# Side-chain edits in a minibinder against endoribonuclease YbeY

The target was endoribonuclease YbeY from Balneolaceae.

Target sequence: MAESEANIELFNQTDQSLPLSPSACHVILSAIMRHENCSFDFVEVVYVDEEEIVRVNREYLERAYVTDIISFRYDEESGEKEGIQGTLFCCAPRISEQAEEFDEPEKKEFQRILIHGLLHLVGYDDQSEEEKQKMRSRENFYLEHIV

Starting minibinder sequence: RFEEFLLEFIELAAETSSSRSELFADIRELRISILIFFKKILREIEEEAENEDDEDRRERERRAHEYRQAKKEALRLFRDFMREAREEEEEEEQ

Folding the sequences together gives this model.
């Protein structure tokens, strides 16, 4: 029997071991779909090194700096939360560094960044202080209740 | 026409890629490039809305609709490709 259409797939393009399993990512995605009243057709999560994340930033977003995550939502014009299609580029070494900077377990920071990216695909933003607080509140909800 | 071109490109990438990982990465890069292209074109069409009468507005909106439909069809082709590629991988694991 083929896998469901609501898939999240991980691609590791780094030499680093990831503290997240594909099954853990499916659990997180399922919780987000339920609690945000949305659905995903597919999500790619691509873990990359610092050089690659800078290349993606430069080539597609006219930026030239390291960041922890970049998201692309392909079907955004609908305005609805159904059938979301997206790609997340996650900079694994940057996320590991952030975990150390924040004195947090590495697995927890990888989970937080994945949740953050998925919430962006759903429609959350983090430009204003109010948006950042709401985003952080939702991240904590999933970290405390689902993972 | 655009769909036919896209399908031909995808088939060529499948024939010339040295690994499945390279193929998936190439298709991902293409998908992102297409997203950026449609975003730029639709933004440019929206910016044309200056000193237009109702007929000009309808024609601008018609062009924007055509691009949105083309993007939707391209996204469908990518989704179908990814589904087929996953099904093939599952068969080989059996």
């Amino acid at each position: 029997m083929a896998e469901s259409e609501a898939n999240i797939e991980l691609f590791n393009q780094t030499d680093q071991s990831l503290p997240l399993s594909p099954s853990a990512c499916h659990v997180i995605l399922s919780a987000i779909m339920r609690h945000e009243n949305c659905s995903f057709d597919f999500v790619e999560v691509v873990y990359v090194d610092e050089e690659e994340i800078v290349r993606v930033n430069r080539e597609y977003l006219e930026r030239a700096y390291v960041t922890d995550i970049i998201s692309f939502r392909y079907d955004e014009e609908s305005g609805e939360k159904e059938g979301i299609q997206g790609t997340l580029f996650c900079c694994a070494p940057r996320i590991s560094e952030q975990a150390e900077e924040f004195d947090e377990p590495e697995k927890k920071e990888f989970q937080r960044i994945l949740i953050h990216g998925l919430l962006h695909l759903v429609g959350y933003d983090d430009q204003s202080e109010e948006e950042k607080q709401k985003m952080r509140s939702r991240e904590n909800f999933y970290l405390e209740h689902i993972v | 026409r655009f769909e036919e071109f896209l399908l031909e490109f995808i088939e060529l990438a499948a024939e010339t890629s040295s690994s499945r990982s390279e193929l998936f990465a190439d298709i991902r890069e293409l998908r992102i490039s297409i997203l950026i292209f449609f975003k730029k074109i639709l933004r440019e069409i929206e910016e044309e809305a200056e000193n237009e009468d109702d007929e000009d507005r309808r024609e601008r909106e018609r062009r924007a609709h055509e691009y949105r439909q083309a993007k939707k069809e391209a996204l469908r082709l990518f989704r179908d490709f990814m589904r087929e590629a996953r099904e093939e991988e599952e068969e080989e694991e059996q």

All structures and outcomes described here were computed, and none was measured in an experiment.

1. The first design changed R to W at position 31, in the binder's second helix, and gave a large predicted loss against the starting sequence, which served as the reference. R31 had formed a salt bridge with target E44 while lying against target F42 and Y74. Tryptophan kept only the contact with Y74. Arginine offers a long aliphatic stem to aromatic neighbors and a charged tip to a carboxylate, and an indole ring probably could not fill both roles.

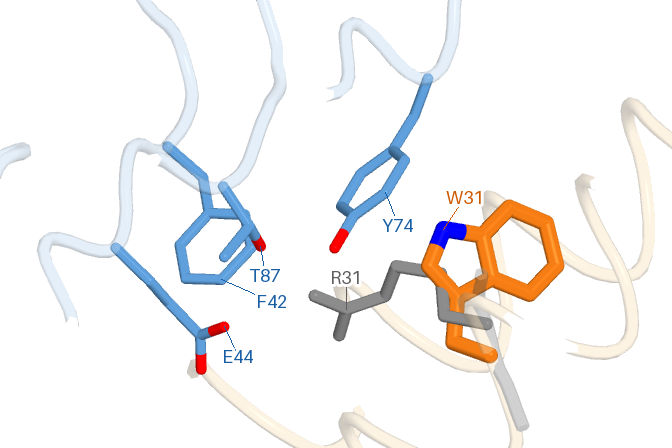
The R to W edit at binder position 31 is shown with target F42, E44, Y74 and T87, the old side chain in gray, the new one in orange and the target residues in blue. Dashes in these pictures mark polar contacts in a single prediction; the discussion ignores those that don't recur across predictions.

2. With E to N at position 29, also in the second helix, computed binding stayed about level, and the reference was kept. E29 had paired with target R55 and had both hydrogen-bonded to and rested against target Y60, but it also sat near the like charges of target E52 and E59. Asparagine made a hydrogen bond to R55 and a backbone hydrogen bond with Y60. Relief from repulsion may have offset the loss of the salt bridge.

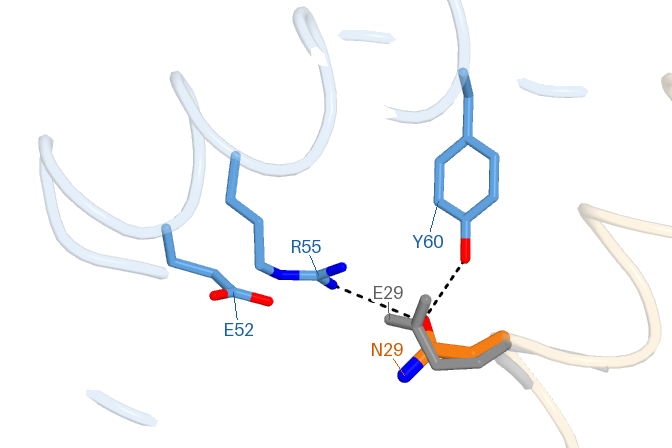
The E to N edit at binder position 29 is shown with target E52, R55 and Y60.

3. Two edits in the second helix, R to V at position 28 and I to T at position 32, together left predicted binding essentially unchanged and were not adopted. R28 had bridged to target E44 and lain across V46, T87 and F89 on the target's strands, whereas valine touched F11 and V46. I32 had nestled among target Y60, F72, Y74 and F89, of which threonine reached only F89. The binder shifted, and its R31 gained a salt bridge with target E9 while its S33 hydrogen-bonded to target Y60. This rearrangement may have compensated for the smaller side chains.

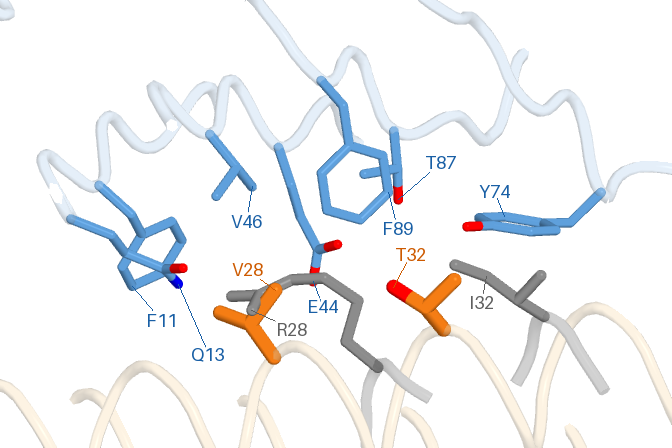
The edits R to V at binder position 28 and I to T at position 32 are shown with target F11, E44, V46, Y74, T87 and F89.

4. Changing R to L at position 31 was expected to hurt badly, so the reference stood. Leucine held no stable contact with the target, giving up E44, F42 and Y74 alike. As in the tryptophan design, binder I36 came against target Y60 and binder F78 against target F42, evidently without making up the difference. The two designs suggested that hydrophobic character alone could not replace the reach and charge of R31.

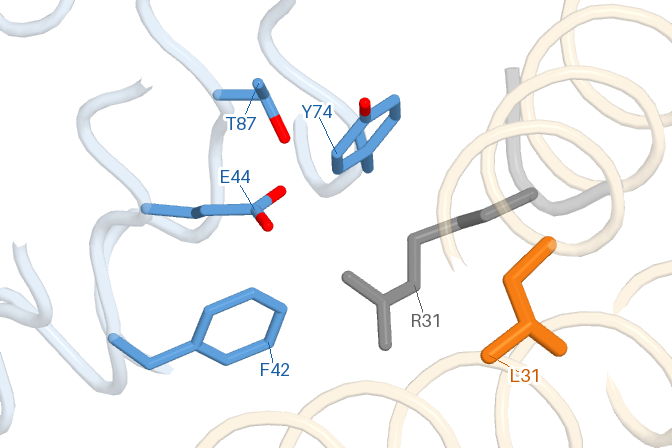
The R to L edit at binder position 31 is shown with target F42, E44, Y74 and T87.

5. Computed binding went down with R to F at position 28, and the edit was dropped. The ring met target F11, V46 and F89 but lacked arginine's salt bridge with E44 and its contact with T87. Binder E29 also lost its hold on target Y60, while new hydrogen bonds formed from binder S21 to target Q13 and from binder R86 to the backbone of target L10. The valine design had lost the same salt bridge and Y60 contacts without a predicted penalty, so these changes did not fully explain the result.

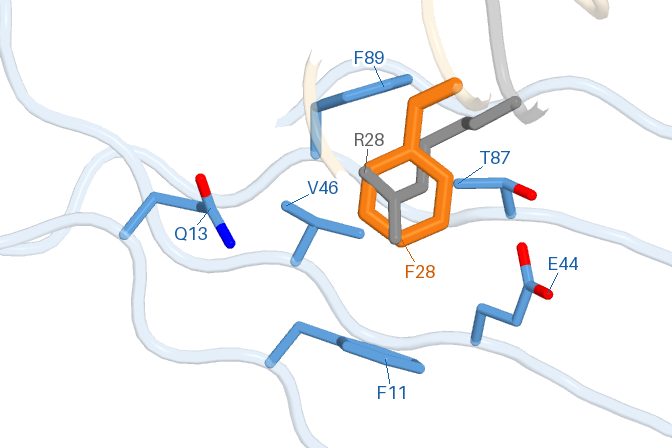
The R to F edit at binder position 28 is shown with target F11, E44, V46, T87 and F89.

6. The edit I to V at position 32 made no appreciable difference to predicted binding and was not retained. Shorter by one carbon, valine still sat against target Y60, F72 and Y74, though it no longer reached F89, and binder I36 now touched Y60. This aromatic cluster seemed to tolerate a smaller branched side chain.

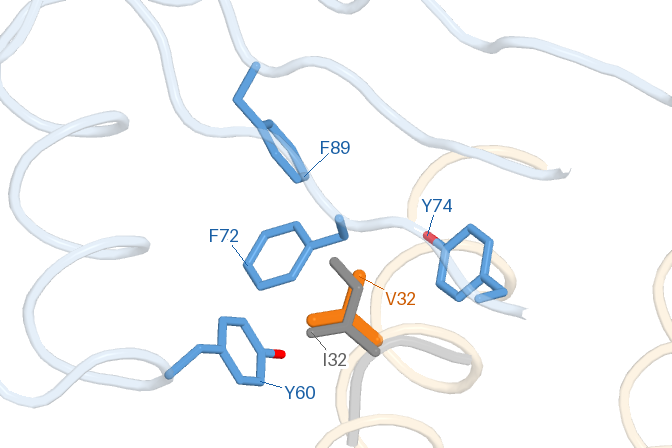
The I to V edit at binder position 32 is shown with target Y60, F72, Y74 and F89.

7. A large predicted loss followed I to E at position 32 combined with R to N at position 68, in the third helix, and both were discarded. The complex could not be modelled reliably, so no new contacts could be assigned. In the reference, I32 had been surrounded by the target's aromatic rings, while R68 had only grazed target E77. Burying a carboxylate among those rings was the likelier cause, although the edits were not tested separately.

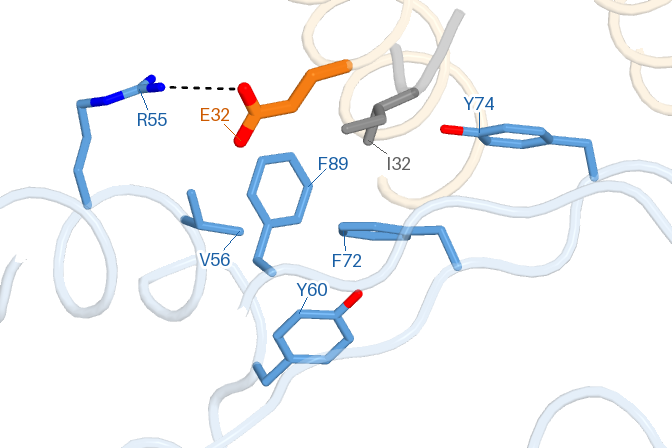
The I to E edit at binder position 32 is shown with target Y60, F72, Y74 and F89.

8. Three conservative edits, E to D at position 29, R to K at position 31 and E to D at position 90, were together expected to hurt, and the reference remained. D29 kept the salt bridge with target R55 and made a backbone hydrogen bond with target Y60, but no longer lay against its ring. K31 retained target E44 and Y74 while losing F42. Position 90, in the third helix, had no lasting target contact in either form. No single edit could be blamed, but preserving every charge was not enough, which hinted that side-chain length and shape also mattered.

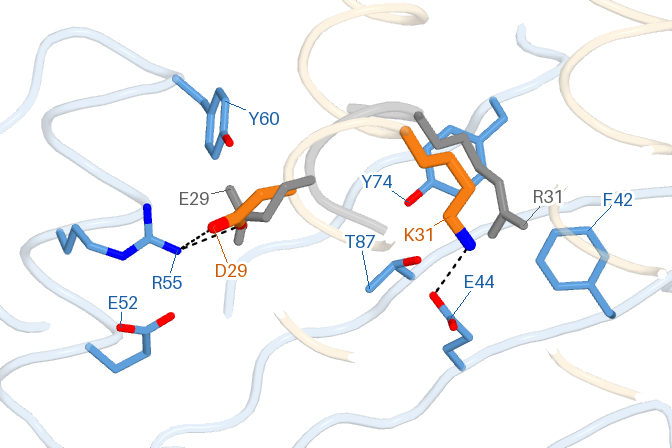
The edits E to D at binder position 29 and R to K at position 31 are shown with target F42, E44, E52, R55, Y60 and Y74.

9. Changing M to R at position 82, in the third helix, brought a predicted gain, and this design became the reference. Methionine had only brushed target E44. Arginine formed a salt bridge with target E9 and lay against target F42, both on strands, although binder K71 lost its close fit against target E77. Much like R31, the new residue probably suited a surface where an acid lay beside an aromatic ring.

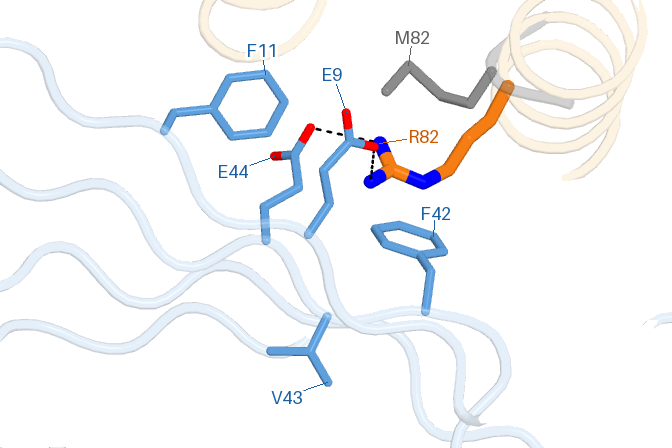
The M to R edit at binder position 82 is shown with target E9, F11, F42 and E44.

10. Computed binding fell sharply with R to K at position 28 and R to Y at position 82, and neither was kept. K28 touched target F11 and E44 but formed no salt bridge, and it left V46, T87 and F89. Y82 stayed against target F42 without the ionic link to E9. The binder also moved, losing the salt bridges from its R20 to target E9 and from its E29 to target R55. This broad loss of charge pairing plausibly contributed, though the share of each edit was unknown.

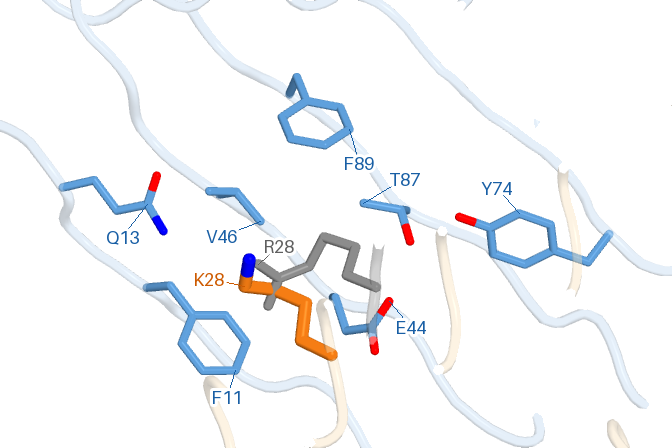
The R to K edit at binder position 28 is shown with target F11, E44, V46, T87 and F89.

11. The pairing of R to L at position 28 with K to E at position 71, in the third helix, was expected to hurt severely and was set aside. Leucine retained target T87 and F89 but not E44 or V46. K71 had donated a hydrogen bond to the backbone of target Y74, a residue that E71 scarcely reached. Binder R20 also lost its salt bridge with target E9. Glutamate cannot normally donate such a bond and may have been repelled by target E77, but its effect could not be separated from that of leucine.

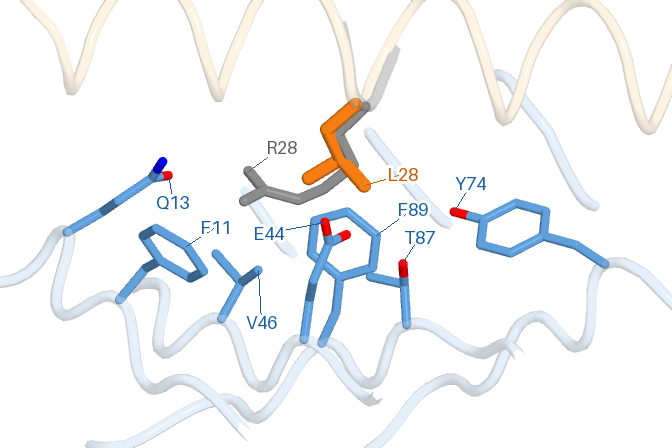
The R to L edit at binder position 28 is shown with target F11, E44, V46, T87 and F89.

12. The next design combined F to Y at position 24, R to W at position 28 and L to F at position 75, and its computed binding was about the same, leaving the reference in place. Y24, in the second helix, kept the contact with target F11, and F75, in the third, kept that with target Y74. W28 spread over target F11, E44, V46 and F89 without a salt bridge. Binder R79 settled against target D41 and Q85, while binder K71 lost its hydrogen bond. Added nonpolar contact may have balanced the polar losses, and arginine at 28 again appeared replaceable alongside other edits.

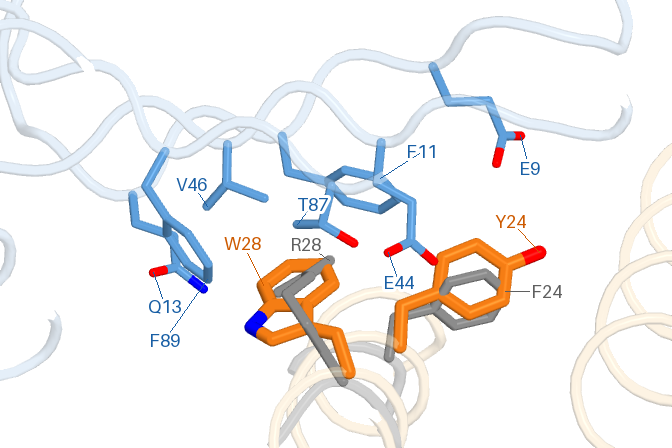
The edits R to W at binder position 28 and F to Y at position 24 are shown with target E9, F11, E44, V46, T87 and F89.

13. With F to M at position 24, L to I at position 42 and K to Y at position 71, computed binding went up, and all three were carried into a new reference. M24 met target F11 as phenylalanine had. I42, in the second helix, just reached target E77, where leucine had made no persistent contact. Y71 preserved the hydrogen bond to the backbone of target Y74 and added a close fit against Y74, E77 and S78 in that helical segment. Binder K72 gained a salt bridge with target E80, while binder R82 lost its bridge to target E9. A ring that could also donate a hydrogen bond was a plausible source of the gain, though no design isolated it.

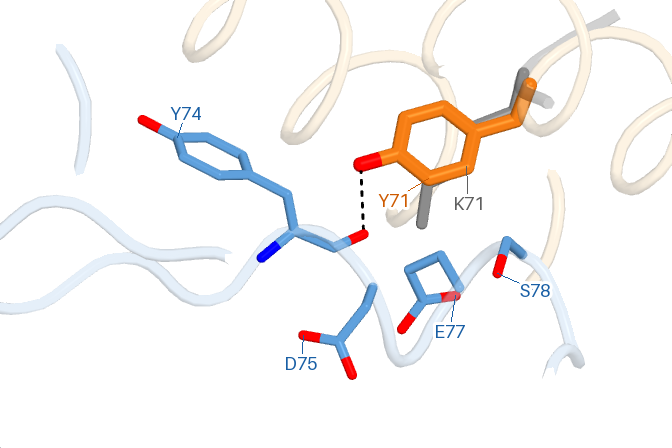
The K to Y edit at binder position 71 is shown with target Y74, D75, E77 and S78.

14. Neither a predicted gain nor a loss came from R to S at position 68 with R to A at position 79, and the reference retained both arginines. In that reference, R68 had bridged to target E77, and R79, further along the third helix, to the target's loop residues D41 and E82. Neither replacement stayed in contact with the target, although binder K39 formed a salt bridge with target E76. The lost pairs may have been worth little because water competes well for exposed charges, or the new pair may have compensated.

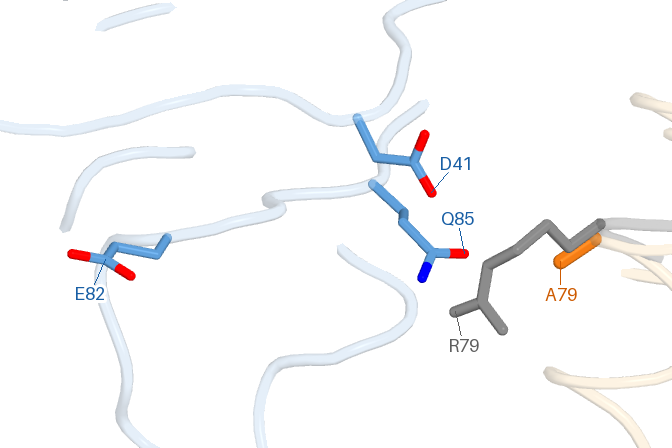
The R to A edit at binder position 79 is shown with target D41, E82 and Q85.

15. The edits R to Y at position 20 and D to R at position 56 were expected to help, and both entered the reference. R20, in the second helix, had formed a salt bridge with target E9. Tyrosine hydrogen-bonded to E9 instead and lay against both E9 and F11. Binder R82 recovered its salt bridge with E9, and binder R86 drew against the same residue. Position 56, in the third helix, had no sustained target contact before or after. The better fit around E9 was the more direct explanation, but added positive charge facing an acidic target could also have contributed.

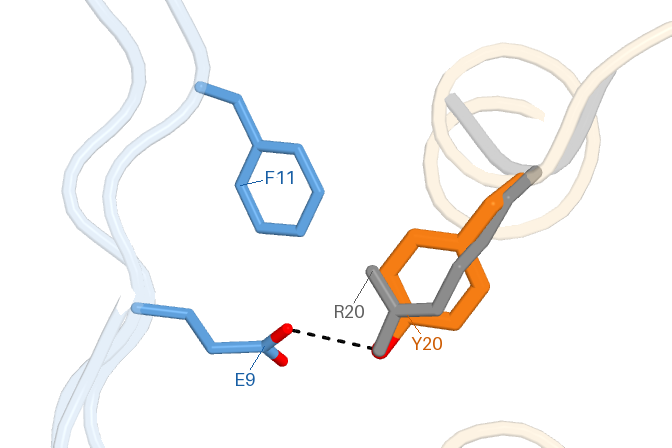
The R to Y edit at binder position 20 is shown with target E9 and F11.

The best design overall was this last reference, which carried Y20, M24, I42, R56, Y71 and R82. Its interface was modelled with confidence, and it represented a large predicted gain over the start.

Final minibinder sequence: RFEEFLLEFIELAAETSSSYSELMADIRELRISILIFFKKIIREIEEEAENEDDERRRERERRAHEYRQAYKEALRLFRDFRREAREEEEEEEQ

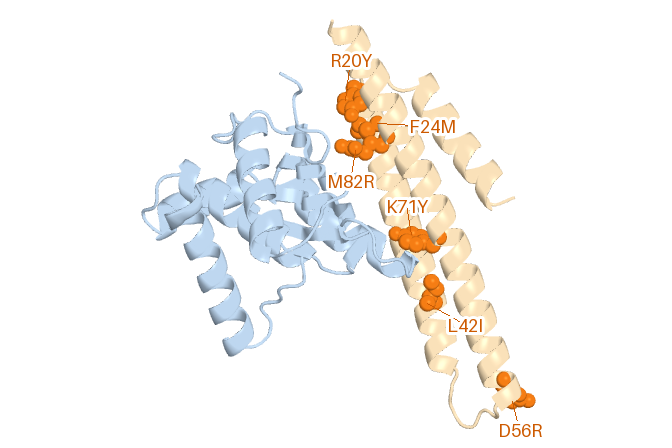
The whole final complex is shown with the target in pale blue, the binder in pale orange and the side chains that differ from the start as orange spheres.

Taken together, the predictions favored a binder that covered the target's exposed aromatic residues while pairing with the acids beside them. In the second helix, they most clearly favored arginine at 31, spanning target E44, F42 and Y74. Position 32 suited an uncharged, branched side chain among target Y60, F72, Y74 and F89, supported by binder L35 and I36. Arginine was the safest choice at 28, where valine and tryptophan were tolerated in combination with other edits. Position 24 accepted methionine or an aromatic ring against target F11, and position 29 accepted glutamate or asparagine near target R55 and Y60.

Around this core, the predictions favored arginine at 82, reaching target E9 and F42. Tyrosines at 20 and 71, each combining a hydrogen bond with ring contact, belonged to designs with predicted gains, though neither was tested alone. The salt bridges from 68 and 79 appeared dispensable. The predictions argued against tryptophan or leucine at 31 and phenylalanine alone at 28. Less certainly, because these came with other edits, they argued against glutamate at 32 or 71, lysine at 28 or 31, leucine at 28 and tyrosine at 82.